# A nanobody against bacterial arsenate reductase

This site on bacterial arsenate reductase posed a mixed chemical problem. Nonpolar side chains from a helix, strands and loops lay beside amides and charges, so a binder had to cover a greasy surface while accommodating its polar neighbours.

Target sequence: MLTVYGISNCDTIKKTLNWLKSNQMEFLFHDYKKQGVSRETIENWLSQTDWTTLVNKAGTTFKALSDEQKAAIVDSQSALELMLEKPSLIKRPVIENSGKIVKIGWKPEGL

Starting nanobody: QVQLQESGGGLVQPGGSLRLSCAASGTIFLSENVGWYRQAPGKERELVASIFFGILPLYAESVEGRFTISRDNVKNTLYLQMNSLKPEDTAMYYCRDRDSGSWGQGTQVTVSS

The two are predicted to dock like this:
Amino acid sequence: MLTVYGISNCDTIKKTLNWLKSNQMEFLFHDYKKQGVSRETIENWLSQTDWTTLVNKAGTTFKALSDEQKAAIVDSQSALELMLEKPSLIKRPVIENSGKIVKIGWKPEGL
Amino acid sequence: QVQLQESGGGLVQPGGSLRLSCAASGTIFLSENVGWYRQAPGKERELVASIFFGILPLYAESVEGRFTISRDNVKNTLYLQMNSLKPEDTAMYYCRDRDSGSWGQGTQVTVSS
Repeated sequence: MLTVYGISNCDTIKKTLNWLKSNQMEFLFHDYKKQGVSRETIENWLSQTDWTTLVNKAGTTFKALSDEQKAAIVDSQSALELMLEKPSLIKRPVIENSGKIVKIGWKPEGL
Repeated sequence: QVQLQESGGGLVQPGGSLRLSCAASGTIFLSENVGWYRQAPGKERELVASIFFGILPLYAESVEGRFTISRDNVKNTLYLQMNSLKPEDTAMYYCRDRDSGSWGQGTQVTVSS
């Protein structure tokens, strides 16, 4: 079972979900802002990929962090705590199949 | 523009096997998101099997355990191995590059005694 994590009012996420539907794929959607994200979920991702791959440094949430907050993110544990507090820092989408990461960050072409 | 050509269809008895091929032409490679679809007479085209992001094979429930999707990136070719064929597998089979939206012309598979 595919699960797509992101934010429902994001253009990239809308395009991702529409692409999956148009290709007749089954999936669950998890909205970071409405539902939050559990520690266990982020820990599962960090067991599969580096924290620098998960954190969206190009987004407005990251850019709005103070210099002190940015300096505090130095390892997977500090990144985990910040992603729990501010799920919008997590790249979107994150696409899993039964707990295994399939894709981090994607925007379908032509939608 | 990706141009796709299917081959390997034909007439086969129930319980038989066929291997479909889908060749992408020119210098353009198949994307990471490719699939096989089929359309039986009087029915809508349906997803049979796909590869998601180059690594994850996904199957329709009706074909799981009998069909195997694979790709050969050197030959720029997508395959569908169809085993234990049943009359309900009779359809026109189409290859699709899901990122470009391109379809092949189709290859007919007919399963009858």

Numbering is sequential along each chain, with no antibody scheme applied. All structures and binding effects came from computation, and none was measured. Each design made a single change to the incumbent, the best design up to that point.

## CDR2 and the edge of CDR3

The predicted grip of the F52Y variant on the target loosened greatly. The binder's F52, in CDR2, had nestled among target L2, W19, L20, M25, I95 and V102, whereas the tyrosine design could not be placed reliably. Burying a hydroxyl in so nonpolar a pocket was probably costly.

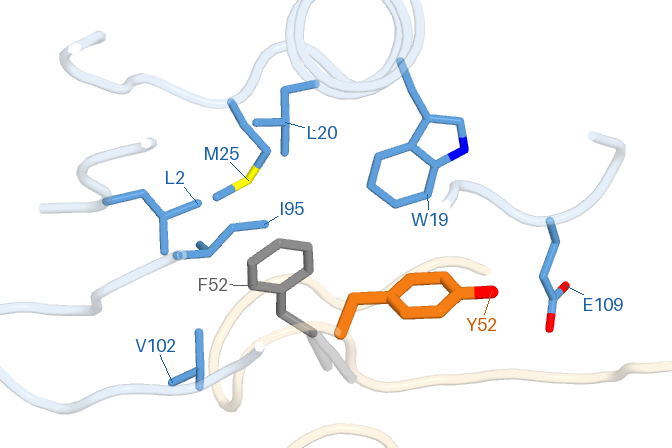
F52Y near target L2, W19, L20, M25, I95 and V102, with the old side chain gray, the new one orange and target residues blue. Throughout, dashed lines are the polar contacts of just the one model drawn; a bond that most other predictions lack is treated as absent in the text.

When F53V was introduced next door, the computed verdict for binding was impairment. The phenylalanine had rested against target V102, K103 and W106, and valine left the binding geometry uncertain. Its short, branched side chain may have lacked the reach for that surface.

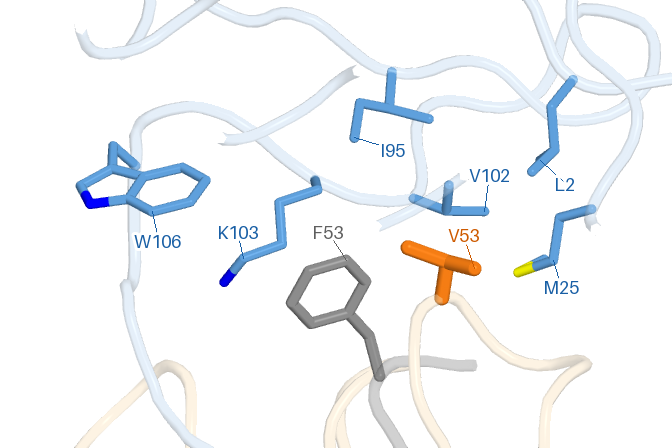
F53V beside target V102, K103 and W106.

The predicted effect of D99Y, in CDR3, was much weaker binding. The aspartate had only grazed target W19, yet tyrosine gave no dependable complex. Perhaps this edge had little room for a ring.

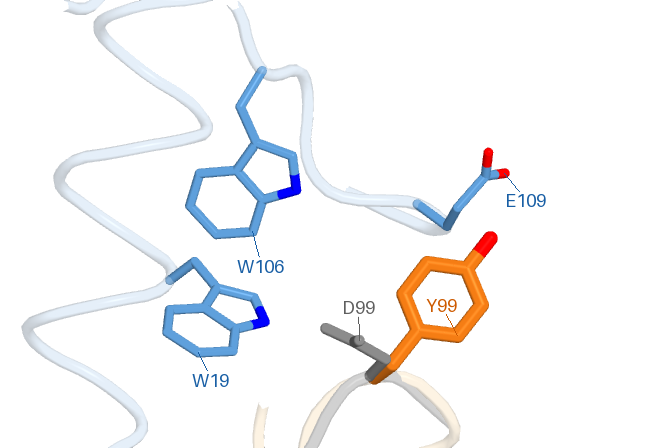
D99Y, overlaid on the earlier design's pose, near target W19, W106 and E109.

After F53L, the binder was predicted to bind tighter. Leucine kept target K103 and W106 and gave up V102, while the binder's F52 gained contact with W106. Longer than valine but smaller than phenylalanine, it may have reached the target while letting its neighbour settle in. This design became the incumbent.

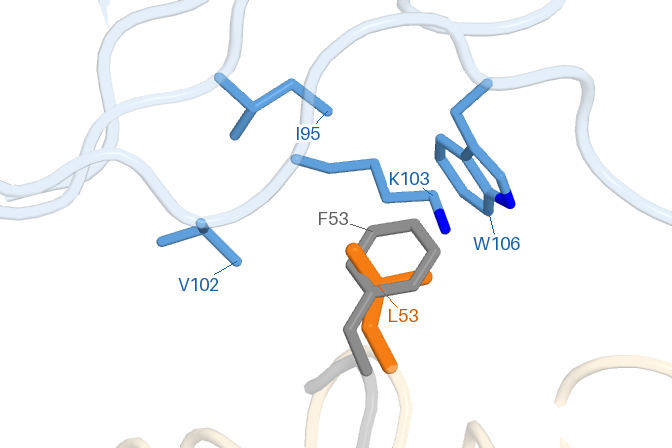
F53L with target V102, K103 and W106.

With D99M, predicted affinity decreased. In the incumbent, the aspartate brushed target W19, E109 and G110; methionine packed against W19 and E109. Closer packing and the removal of an acid near a glutamate both looked favourable, so the contacts did not explain the loss.

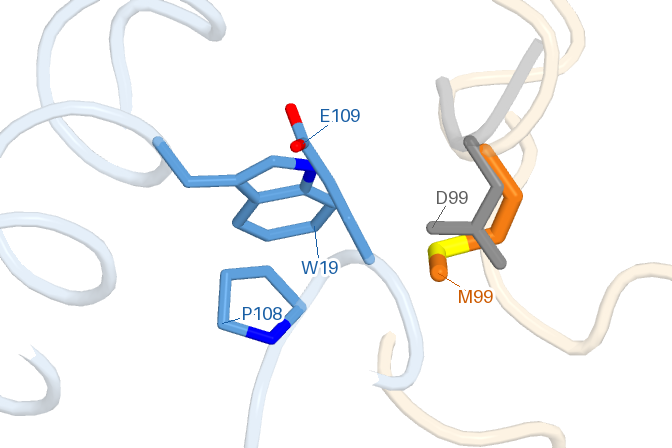
D99M near target W19, P108 and E109.

Following L53Y, the modelled complex was far less stable. Leucine's fit against target K103 and W106 gave way to an unresolved arrangement. Since phenylalanine had been accommodated here, the added hydroxyl seemed a likelier culprit than the ring alone.

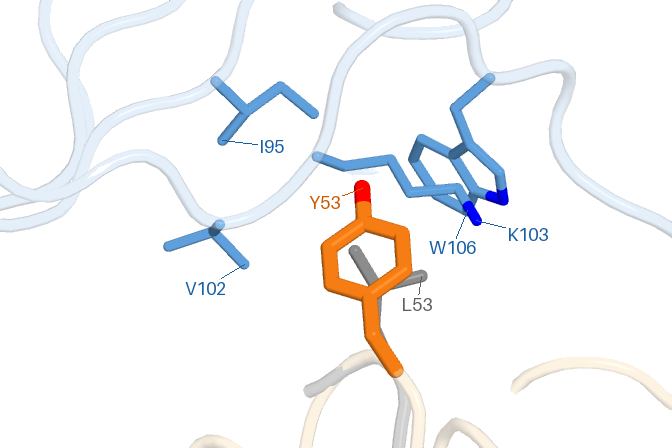
L53Y, overlaid on the earlier design's pose, beside target V102, K103 and W106.

## Around the nonpolar pocket

The predicted grip of the L58M variant neither tightened nor loosened appreciably. The CDR2 leucine had touched target L2, and methionine added M25, but the binder's L56 lost contact with target V102. The gain and loss may have cancelled, and the incumbent kept its leucine.

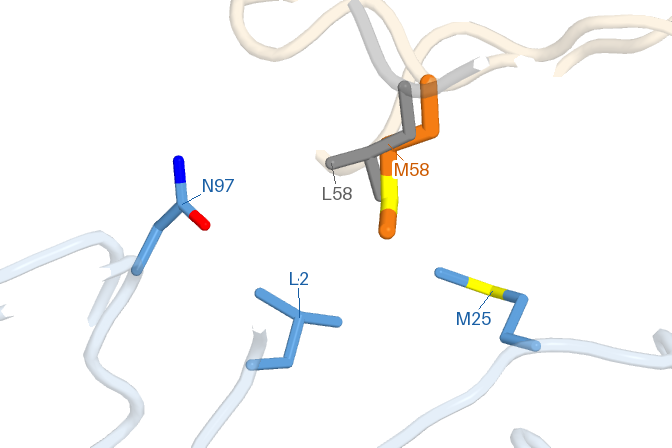
L58M near target L2, M25 and N97.

For N33Y, in CDR1, the computed verdict was severe impairment. Asparagine had lain against target W19, and tyrosine yielded no trustworthy placement. A second aromatic ring beside the tryptophan might have stacked, but more plausibly it crowded the site.

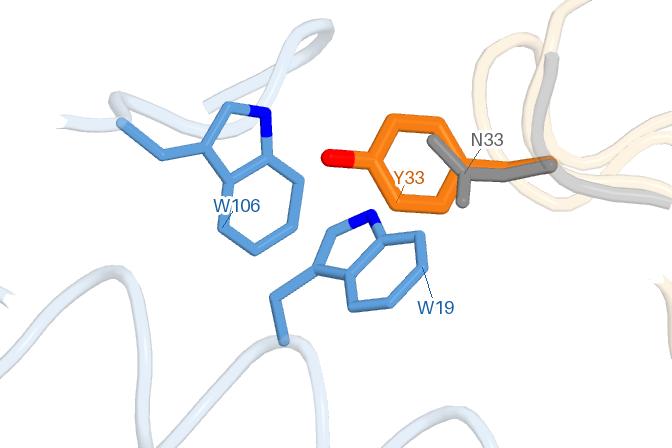
N33Y, overlaid on the earlier design's pose, near target W19 and W106.

The expected effect of L53P was far weaker binding. No convincing complex emerged to replace leucine's contacts with target K103 and W106. Proline has little reach and restricts the backbone, so it may also have distorted the loop carrying the binder's F52.

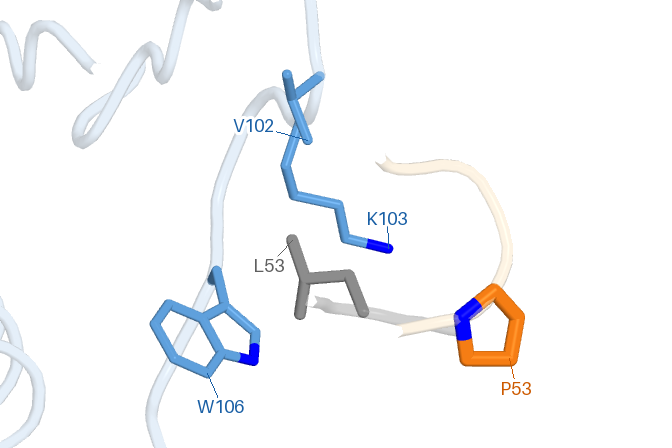
L53P, overlaid on the earlier design's pose, beside target V102, K103 and W106.

After I55W, the binder was expected to bind much more loosely. This CDR2 isoleucine had made only glancing contact with target V102, and the tryptophan design had no well-defined position on the target. The large indole may have clashed or altered the turn.

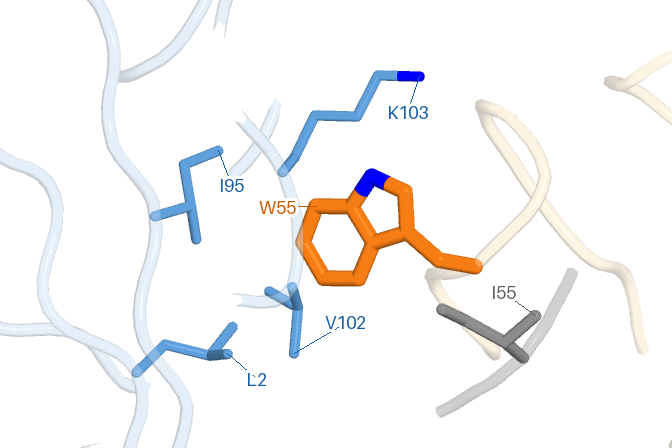
I55W near target L2, I95, V102 and K103.

With N33K, predicted affinity fell sharply. Asparagine's contact with target W19 was exchanged for an uncertain binding mode. Tyrosine and lysine differ chemically but are both longer than asparagine, which suggested limited space here.

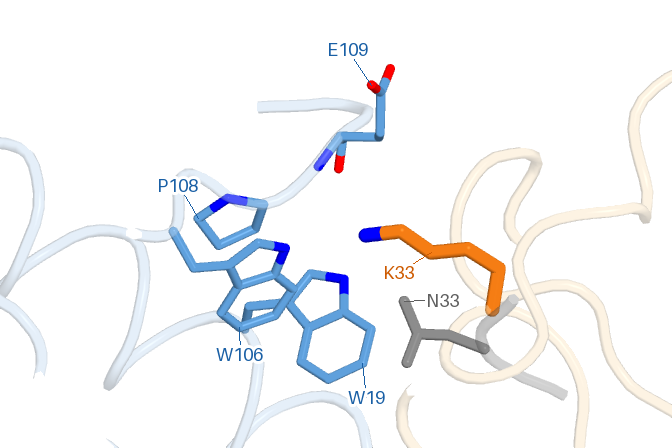
N33K, overlaid on the earlier design's pose, near target W19, W106 and E109.

Following D99H, the modelled complex was much less stable. Where aspartate had skimmed target W19, E109 and G110, histidine produced no credible arrangement. As with tyrosine, a rigid ring seemed harder to accommodate than methionine's flexible chain.

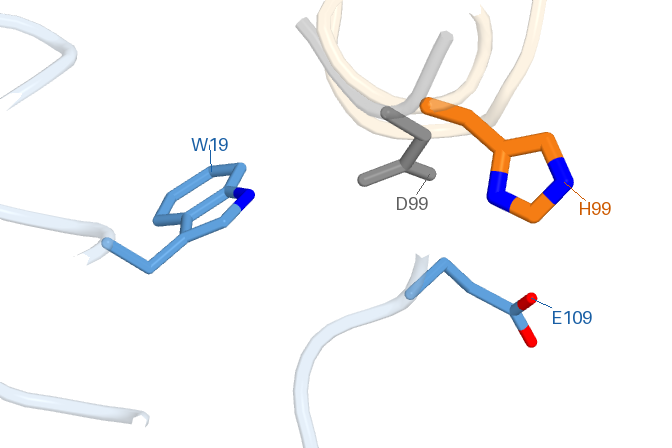
D99H, overlaid on the earlier design's pose, near target W19 and E109.

The predicted grip of the L58D variant loosened drastically. Leucine had covered target L2, and the aspartate design could not be positioned with confidence. Given that methionine was tolerated, the probable cost was stripping water from a carboxylate against a nonpolar surface.

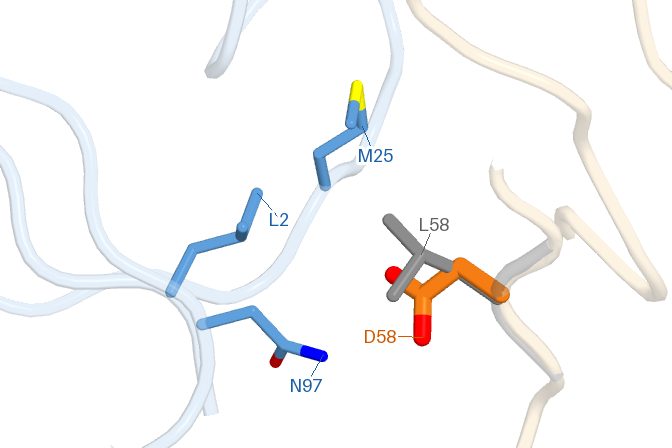
L58D, overlaid on the earlier design's pose, near target L2, M25 and N97.

## CDR3 and the core of the site

When D99Q was introduced, the computed verdict was impairment. Glutamine traded aspartate's light contacts for a hydrogen bond to the backbone of target P108, which evidently did not compensate. Every replacement here had been larger and lacked the negative charge, so size and charge could not be separated as causes.

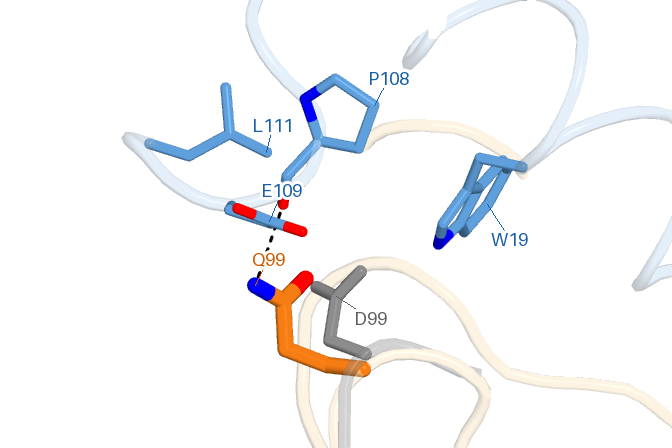
D99Q near target W19, P108, E109 and L111.

The predicted effect of R98M was stronger binding. In the incumbent, this CDR3 arginine lay against W19 and N23 of the target helix. Methionine kept both and reached M25, while the binder's framework Y37 gained packing against N23. A neutral, slimmer chain may have covered this uncharged surface more cheaply than arginine could. The design became the new incumbent, carrying F53L/R98M.

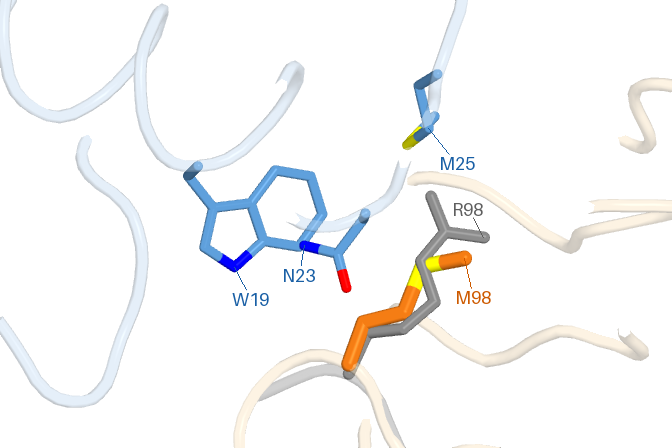
R98M against target W19, N23 and M25.

After F52L, the binder was predicted to bind more loosely. Leucine retained target L2, W19 and M25 but lost L20, I95, V102 and W106, and the binder's M98 slipped away from M25. Nonpolar character alone was apparently insufficient, as the pocket seemed to need the full phenyl ring.

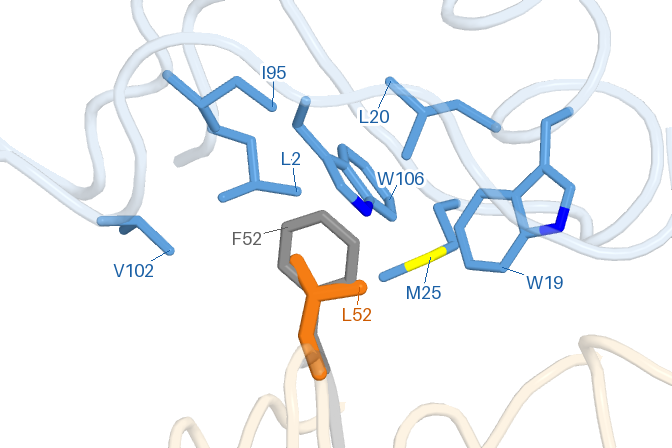
F52L among target L2, W19, L20, M25, I95, V102 and W106.

With M98Q, predicted affinity stayed about where it was, and methionine was retained. Glutamine still packed against target W19 and N23 but no longer reached M25. That contact therefore looked dispensable, and the earlier gain more plausibly came from shedding arginine's charge or bulk.

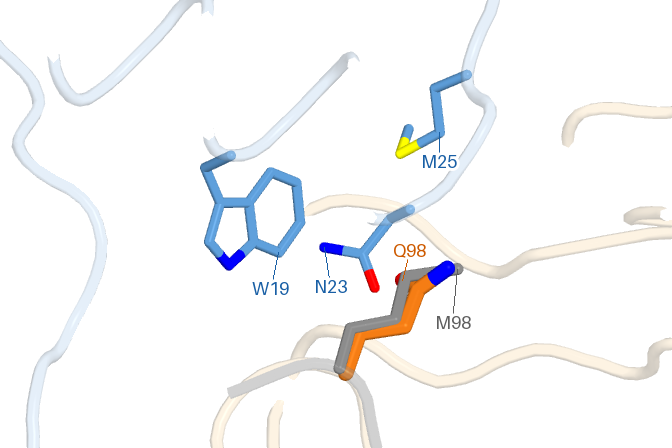
M98Q against target W19, N23 and M25.

## The whole interface

The best design overall was F53L/R98M, with a confidently modelled interface and far better predicted binding than the starting nanobody.

Final nanobody: QVQLQESGGGLVQPGGSLRLSCAASGTIFLSENVGWYRQAPGKERELVASIFLGILPLYAESVEGRFTISRDNVKNTLYLQMNSLKPEDTAMYYCRDMDSGSWGQGTQVTVSS

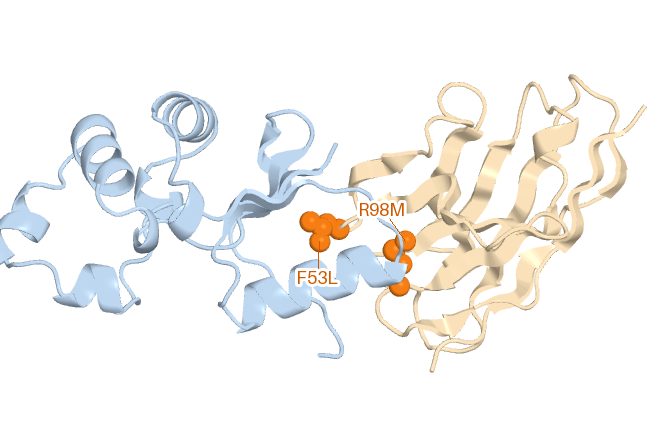
The final complex, with the target pale blue, the binder pale orange and the changed side chains L53 and M98 as orange spheres.

The predictions favoured an interface built around the binder's F52, a plain phenyl ring filling the pocket lined by target L2, W19, L20, M25, I95, V102 and W106. Beside it, binder position 53 did best with leucine against target K103 and W106. Position 58 suited a nonpolar chain, leucine or methionine, over target L2, and position 98 suited a neutral, flexible one, methionine or glutamine, along target W19 and N23.

The binder's framework Y37 and R45 hydrogen-bonded to target N23 and Q24, while its L47 packed against Q24 and M25 and its L56 against N97 and V102. None of these was varied, so their requirements remained unknown.

The predictions argued against a hydroxyl-bearing ring at binder position 52 or 53, a smaller residue at 52, valine or proline at 53, and an acid at 58. They also favoured keeping N33, I55 and D99 over every larger replacement tried, even though D99 sat near the like charge of target E109.